The target is a protein from Rhodobium annotated as containing a putative restriction endonuclease domain, and the sequence used here may represent only one domain of it.

Target sequence: MGEMAHVQMTAAEFLAWHEGRDDKWELVGGFPVQMMTGATRRHDQVVVNTLVELRNALRGSPCWPTTDNITVFTGHGANVRRPNVTVDCGAFVGTDLQANDPRMVVEVLSKSTRAFDQVQKLEEYKALDTLAYVLFLDTDAPRAKLYFRDASRLWDSRDFIGLDSVVELPELGAGLALVDLYDGLAFEADQPA

The starting design is a minibinder of 63 residues: MRPRYTDDMLNDPFYRYNFRRYRDLFKEMLETGDFADFLFDEEEKEELREFLERMFEALRRER

Computed backbone of the complex, before any changes:
């Protein structure tokens, strides 16, 4: 018997398995993957700043930013992701564990992030029809990459480099200034002349 | 200092399954050399290139 045994889960099996657990897991291609533990204070601060700026910008709209406690179904319902921030414009049901109309996801990159994993994740998000935006934020420098849909609904991207940059999100009526997203962080390359 | 990709990952069911799922995308990335869609430095892009090449070779041998 030399064949590997594959134990893959459906989303329903995964959610039942995850119920009542204190740790956080994602489901990717049927494989439960434990979320990064030990995220740094810098990573946490960028997530907090992003939540604050989005909450303020979205006040009065039906859309709310959520933390990584809220799941996003990708892969035509077969995958379960926990973006660092999700903007959900769906019906607010306080007992739900998932976003109901996710319009934007934000991923804050860490030193443990691998490009292979991000390629996969990005393709999952691009295939999710409700998303207008996917935003990647670096923690080691004040820079971001925004994926957005053009007029033909094809994905395009734009880089934002430096604290003077502003990520415009016209479909949400919002703008995210990098100076605000990176508030409180110091960067090693920011030595004044 | 530590490599982002190790030999054990070539046999990891998660990486093998997900590599096959996005095989055409990874093949295009290798053929064009275009990794511009990500916030990663050139060292990380080169590590990914080497890993993808080893994955393609490993899976080709499993006929």

The site comprises a target helix bearing F116, V119 and E123, the preceding loop with R114, and strands on either side. The binder's second helix lies across the target helix and reaches target F31, while the following loop, binder residues 36 to 40, extends toward target F136 and K145. All structures and changes in binding described here are computed rather than measured. Each candidate is made from, and compared with, the best design so far.

The first mutation, R21→K, is predicted to leave the stability of the complex essentially unchanged. R21, on the binder's second helix, only grazes target G75, and lysine finds no lasting partner. The exchange preserves the charge at a position that contributes little in this pose, and the starting design is retained.

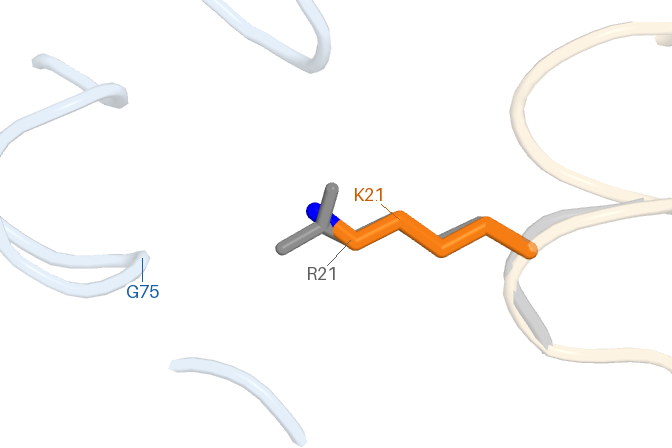
R21→K near target G75, with the old side chain in gray, the new one in orange and the target in blue. Throughout, dashed lines are the polar contacts of just the one model drawn; the text counts only contacts that most of the models share.

With F19→M, in the same helix, binding would probably stay much as it is. Methionine, also hydrophobic, replaces the ring against target F116. The pose shifts, so that binder Y5 loses its hold on target R114 and the nearby backbone, while binder D34 gains a salt bridge to target K145. These changes may offset one another, and the mutation is not kept.

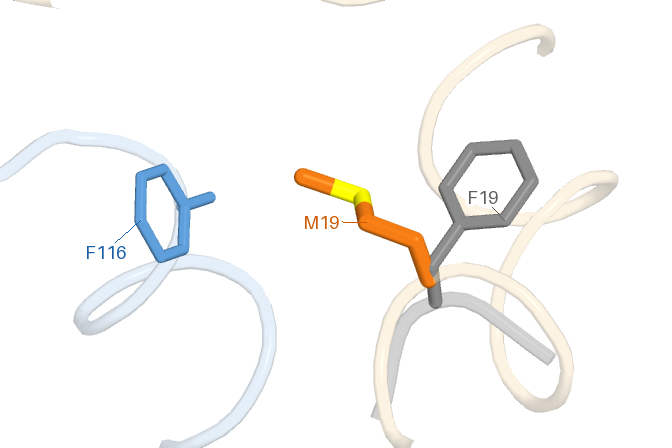
F19→M beside target F116.

The candidate combining R21→L and L39→Y is predicted to preserve affinity. Leucine at 21 makes no stable contact. In the binder's loop, L39 rests against target L109, F136, A144 and K145, whereas tyrosine keeps only L109, and neighbouring binder F40 gains target R114. The thinner packing at 39 carries no evident net cost, and neither mutation is adopted.

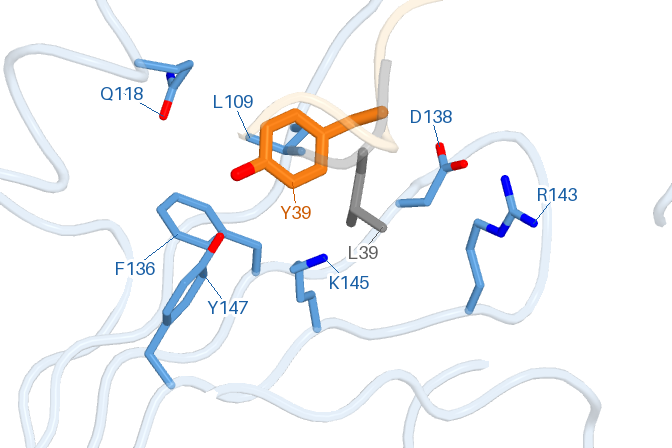
L39→Y among target L109, F136 and K145.

Following F38→V, the predicted affinity increases. The phenylalanine in the binder's loop lies against target Q118, V119 and L122; valine keeps Q118 and reaches F136. Binder A36 now meets target V119 in place of binder L25 and F26, and binder L39 gains target D138. The smaller side chain plausibly lets the loop settle more closely against the strands. This candidate becomes the best design so far.

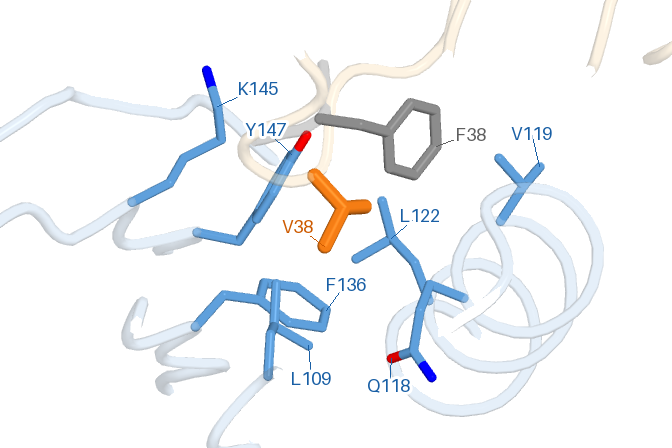
F38→V with target Q118, V119, L122 and F136.

The adjacent mutation, D37→V, has little effect on predicted binding. Valine trades the aspartate's contact with target K145 for one with V119, which binder A36 relinquishes. The hydrogen bond to target Y147 survives, as it comes from the binder's backbone. The negative charge appears dispensable at this stage, but removing it brings no benefit, and D37 stays.

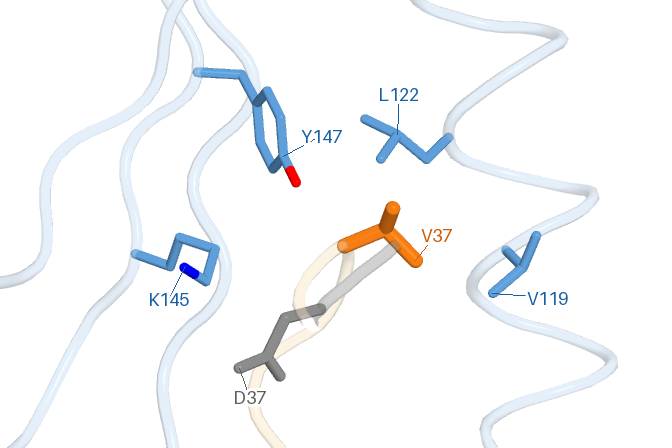
D37→V with target V119, K145 and Y147.

Together, L39→Q and F40→L are predicted to destabilize the complex. Binder L39 now spans target L109, F136 and the stretch from R143 to K145, with a backbone hydrogen bond to R143. Glutamine retains only K145 and forms a hydrogen bond to D138. Leucine at 40 keeps target A115 but loses Q118. Reduced hydrophobic packing is a likely cause, although the two effects cannot be separated, and the pair is discarded.

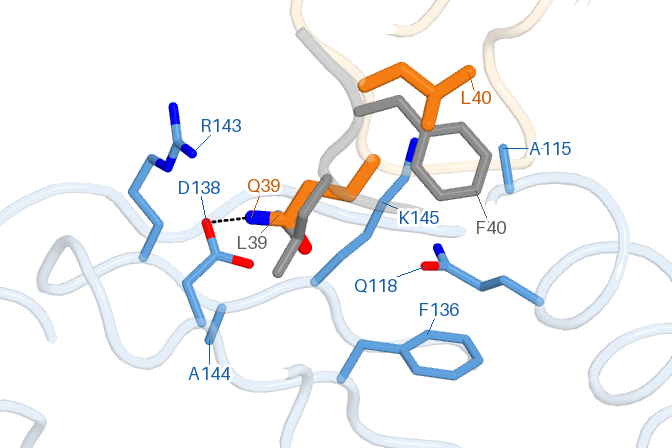
L39→Q and F40→L with target A115, Q118, F136, D138 and K145.

If F26→E and E44→F were made, binding would probably be severely compromised. Beforehand, F26 on the binder's second helix sits against target F116, and E44 on the third only brushes target T113. The candidate yields no reliable pose, so its contacts cannot be described. Placing a charge against an aromatic surface is a plausible penalty, but the new phenylalanine may also contribute. Neither is carried forward.

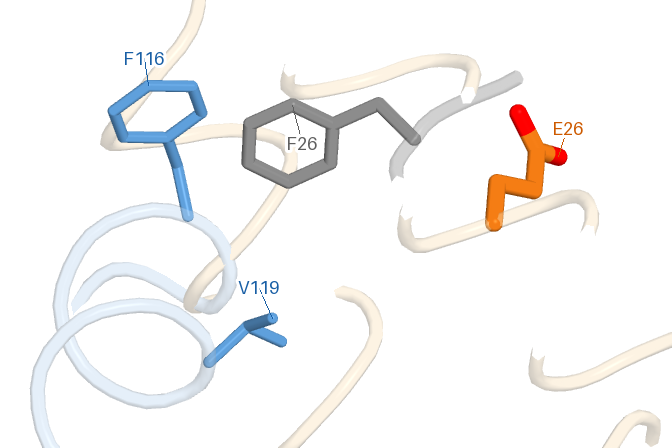
F26→E laid onto the earlier design's pose, beside target F116 and V119.

The candidate with F19→Y and L39→F is predicted to have lower affinity. Tyrosine at 19 all but loses target F116. Phenylalanine at 39 keeps much of the leucine's packing but loses the backbone hydrogen bond to target R143, and binder D37 loses its bond to target Y147. Since an aromatic residue at 39 was tolerated earlier, albeit alongside binder F38, ring size alone is an uncertain explanation. The pair is set aside.

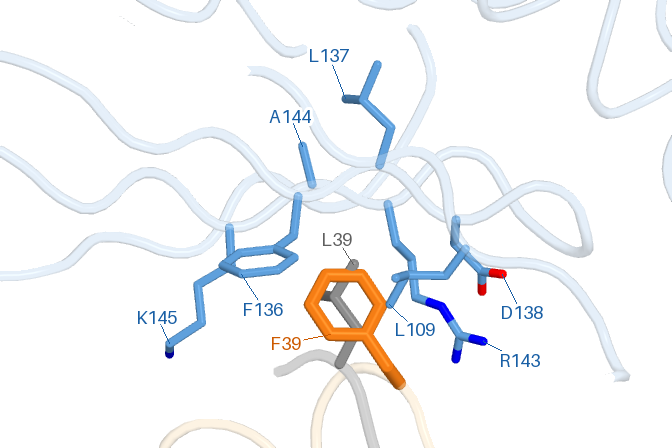
L39→F with target L109, F136, R143 and K145.

After R4→N and F26→P, the computed affinity falls sharply. Near the binder's N terminus, the backbone hydrogen bond from R4 to target R114 gives way to glancing contacts. Proline still touches target F116, but it lacks the amide hydrogen needed within a helix and may distort this one. Consistent with that, binder Y22 loses target E123. Neither mutation is tested alone, and both are dropped.

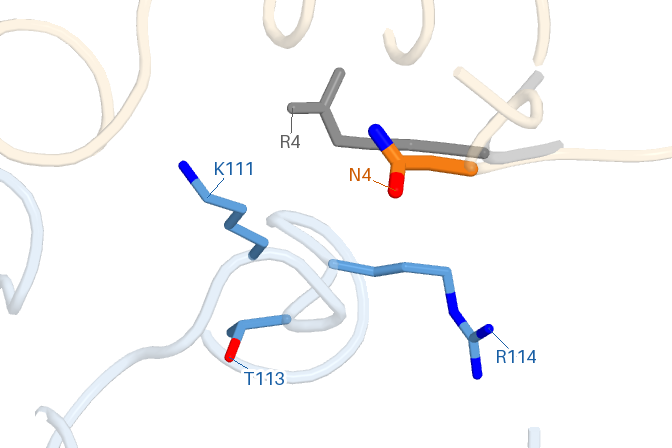
R4→N with target K111, T113 and R114.

The pair Y15→I and Y17→E, both on the second helix, impairs predicted binding. Isoleucine keeps target F116 but cannot reproduce the tyrosine's hydrogen bonds to target R114 and D117. Glutamate at 17 retains target F31 and loses G29, bringing a charge to a largely nonpolar patch. Either loss could account for the result, and both tyrosines remain.

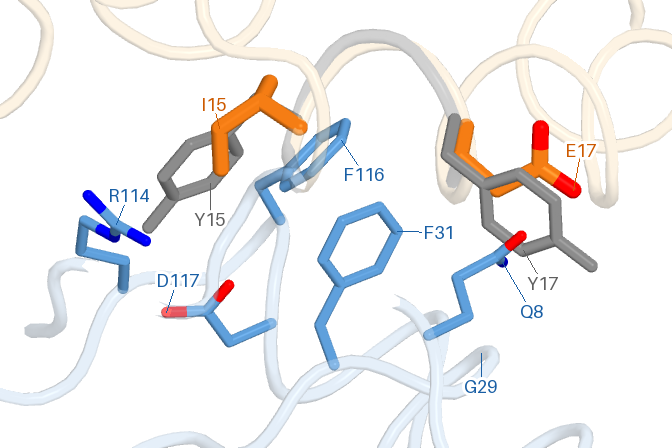
Y15→I and Y17→E with target G29, F31, R114, F116 and D117.

In combination, M9→D and F14→Y are predicted to stabilize the complex. On the binder's first helix, methionine merely rests against target R114, whereas aspartate forms a salt bridge with it. On the second, tyrosine preserves the ring's packing against target V28, F31 and V33, reaches M1, and adds hydrogen bonds to D117 and Q120. Each supplies a complementary polar partner, so the gain may come from either or both. This is now the best design so far.

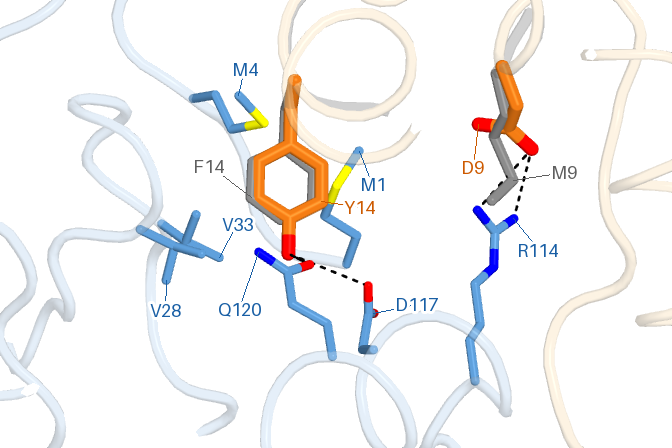
M9→D and F14→Y with target V28, V33, R114, D117 and Q120.

Were D37→Y introduced, binding would probably weaken. Tyrosine leaves target K145 to lie along V119, L122 and E123, forming a hydrogen bond to E123 and keeping the backbone bond to Y147. Binder A36 loses target V119, but it also did so with the neutral valine substitution. The contacts therefore do not explain the decline, and aspartate is retained.

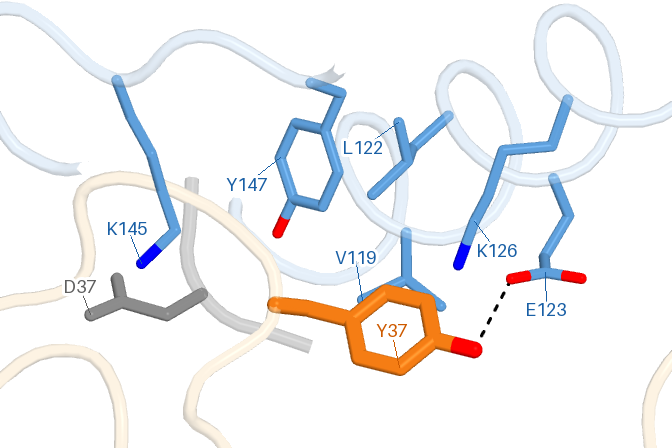
D37→Y with target V119, L122, E123 and Y147.

The candidate carrying Y22→L and A36→S is predicted to enhance affinity. Leucine on the second helix meets target Q120 and E123 just as tyrosine did, while binder R21 now forms salt bridges with target E123 and E124, perhaps because the smaller neighbour leaves it room. In the loop, serine gives up target V119 and makes a backbone hydrogen bond to K145, while the backbone of binder D37 releases target Y147. The pair is carried forward, with the credit undivided.

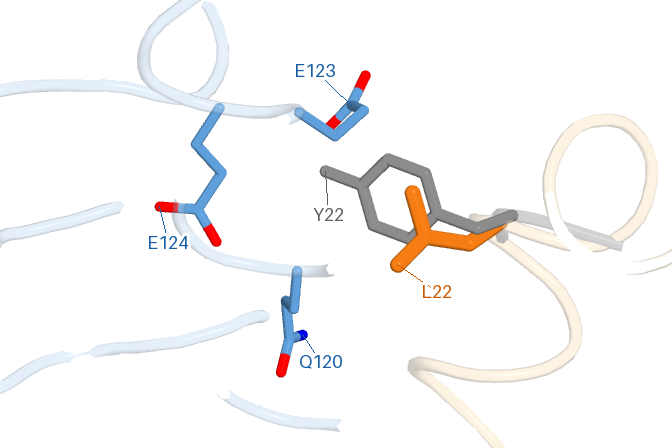
Y22→L with target Q120, E123 and E124.

Following L22→Y and V38→F, which restore two starting residues, the predicted affinity decreases. Tyrosine again meets target Q120 and E123, and the salt bridges of binder R21 disappear. Valine at 38, by now resting on target A115, gives way to a ring against V119 and L122. The result agrees with a preference for smaller side chains here, although it does not isolate position 22. L22 and V38 are kept.

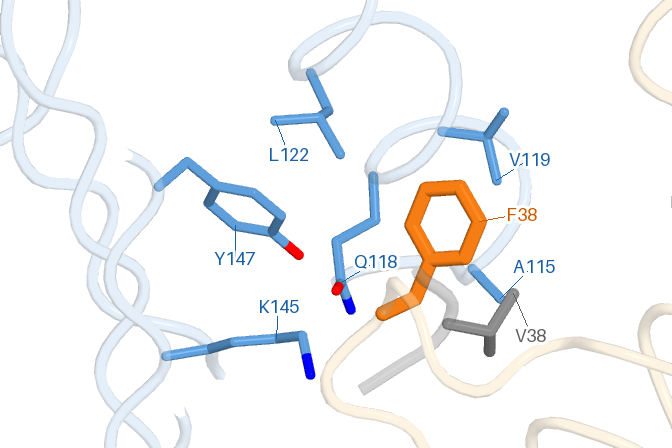
V38→F with target A115, V119 and L122.

The pair F19→E and F40→Q greatly impairs predicted binding. Before the change, binder F19 lies against target F116, while binder F40 occupies the surface formed by target L109, D138, R143 and A144, with a backbone hydrogen bond to R143. No dependable pose is obtained for the candidate. Replacing both rings with polar side chains probably removes hydrophobic support from helix and loop at once, and the mutations are rejected.

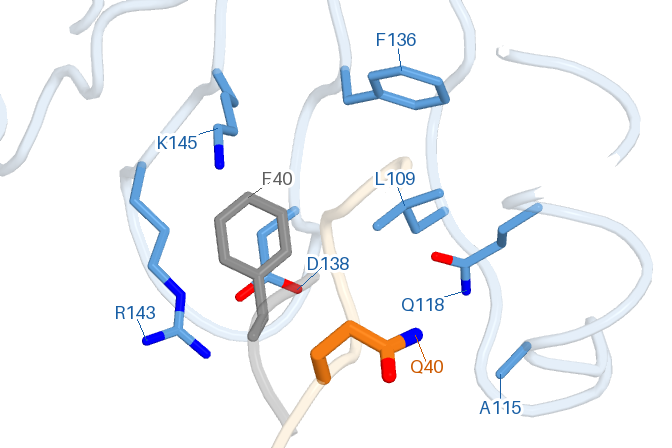
F40→Q laid onto the earlier design's pose, with target L109, D138 and R143.

The best design overall carries M9→D, F14→Y, Y22→L, A36→S and F38→V. It is predicted to bind far better than the starting design, and its interface is modelled with confidence.

Final sequence: MRPRYTDDDLNDPYYRYNFRRLRDLFKEMLETGDFSDVLFDEEEKEELREFLERMFEALRRER

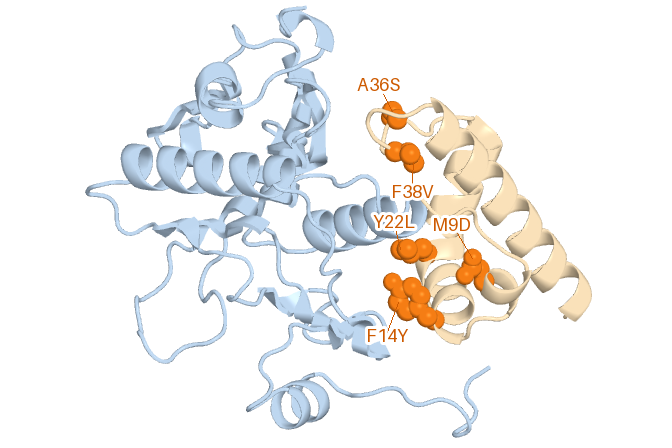
The whole final complex, with the target in pale blue, the binder in pale orange and the side chains that differ from the start as orange spheres.

The predictions favor a hydrophobic centre around target F116 and V119, supplied by binder F19, F26, M29, L48 and F51, with methionine tolerated at 19. Binder Y14 and Y17 cover the patch around target F31, while Y14 and Y15 also offer hydrogen bonds to target Q120 and R114, respectively. At the margins, the favored design pairs opposite charges: binder D9 with target R114, and binder R21, beside the compact L22, with target E123 and E124. In the binder's loop, the predictions favor a small hydrophobic residue at 38, followed by L39 and F40 against the surface around target L109, with backbone hydrogen bonds from S36 and F40 to the target's strand.

They argue against bulky rings at binder positions 37 and 38, charge or proline in the helix facing target F116, polar replacements at 39 and 40, and the joint loss of the tyrosines at 15 and 17. Of these preferences, only those at 37 and 38 rest on single mutations; the others are inferred from mutations made in pairs.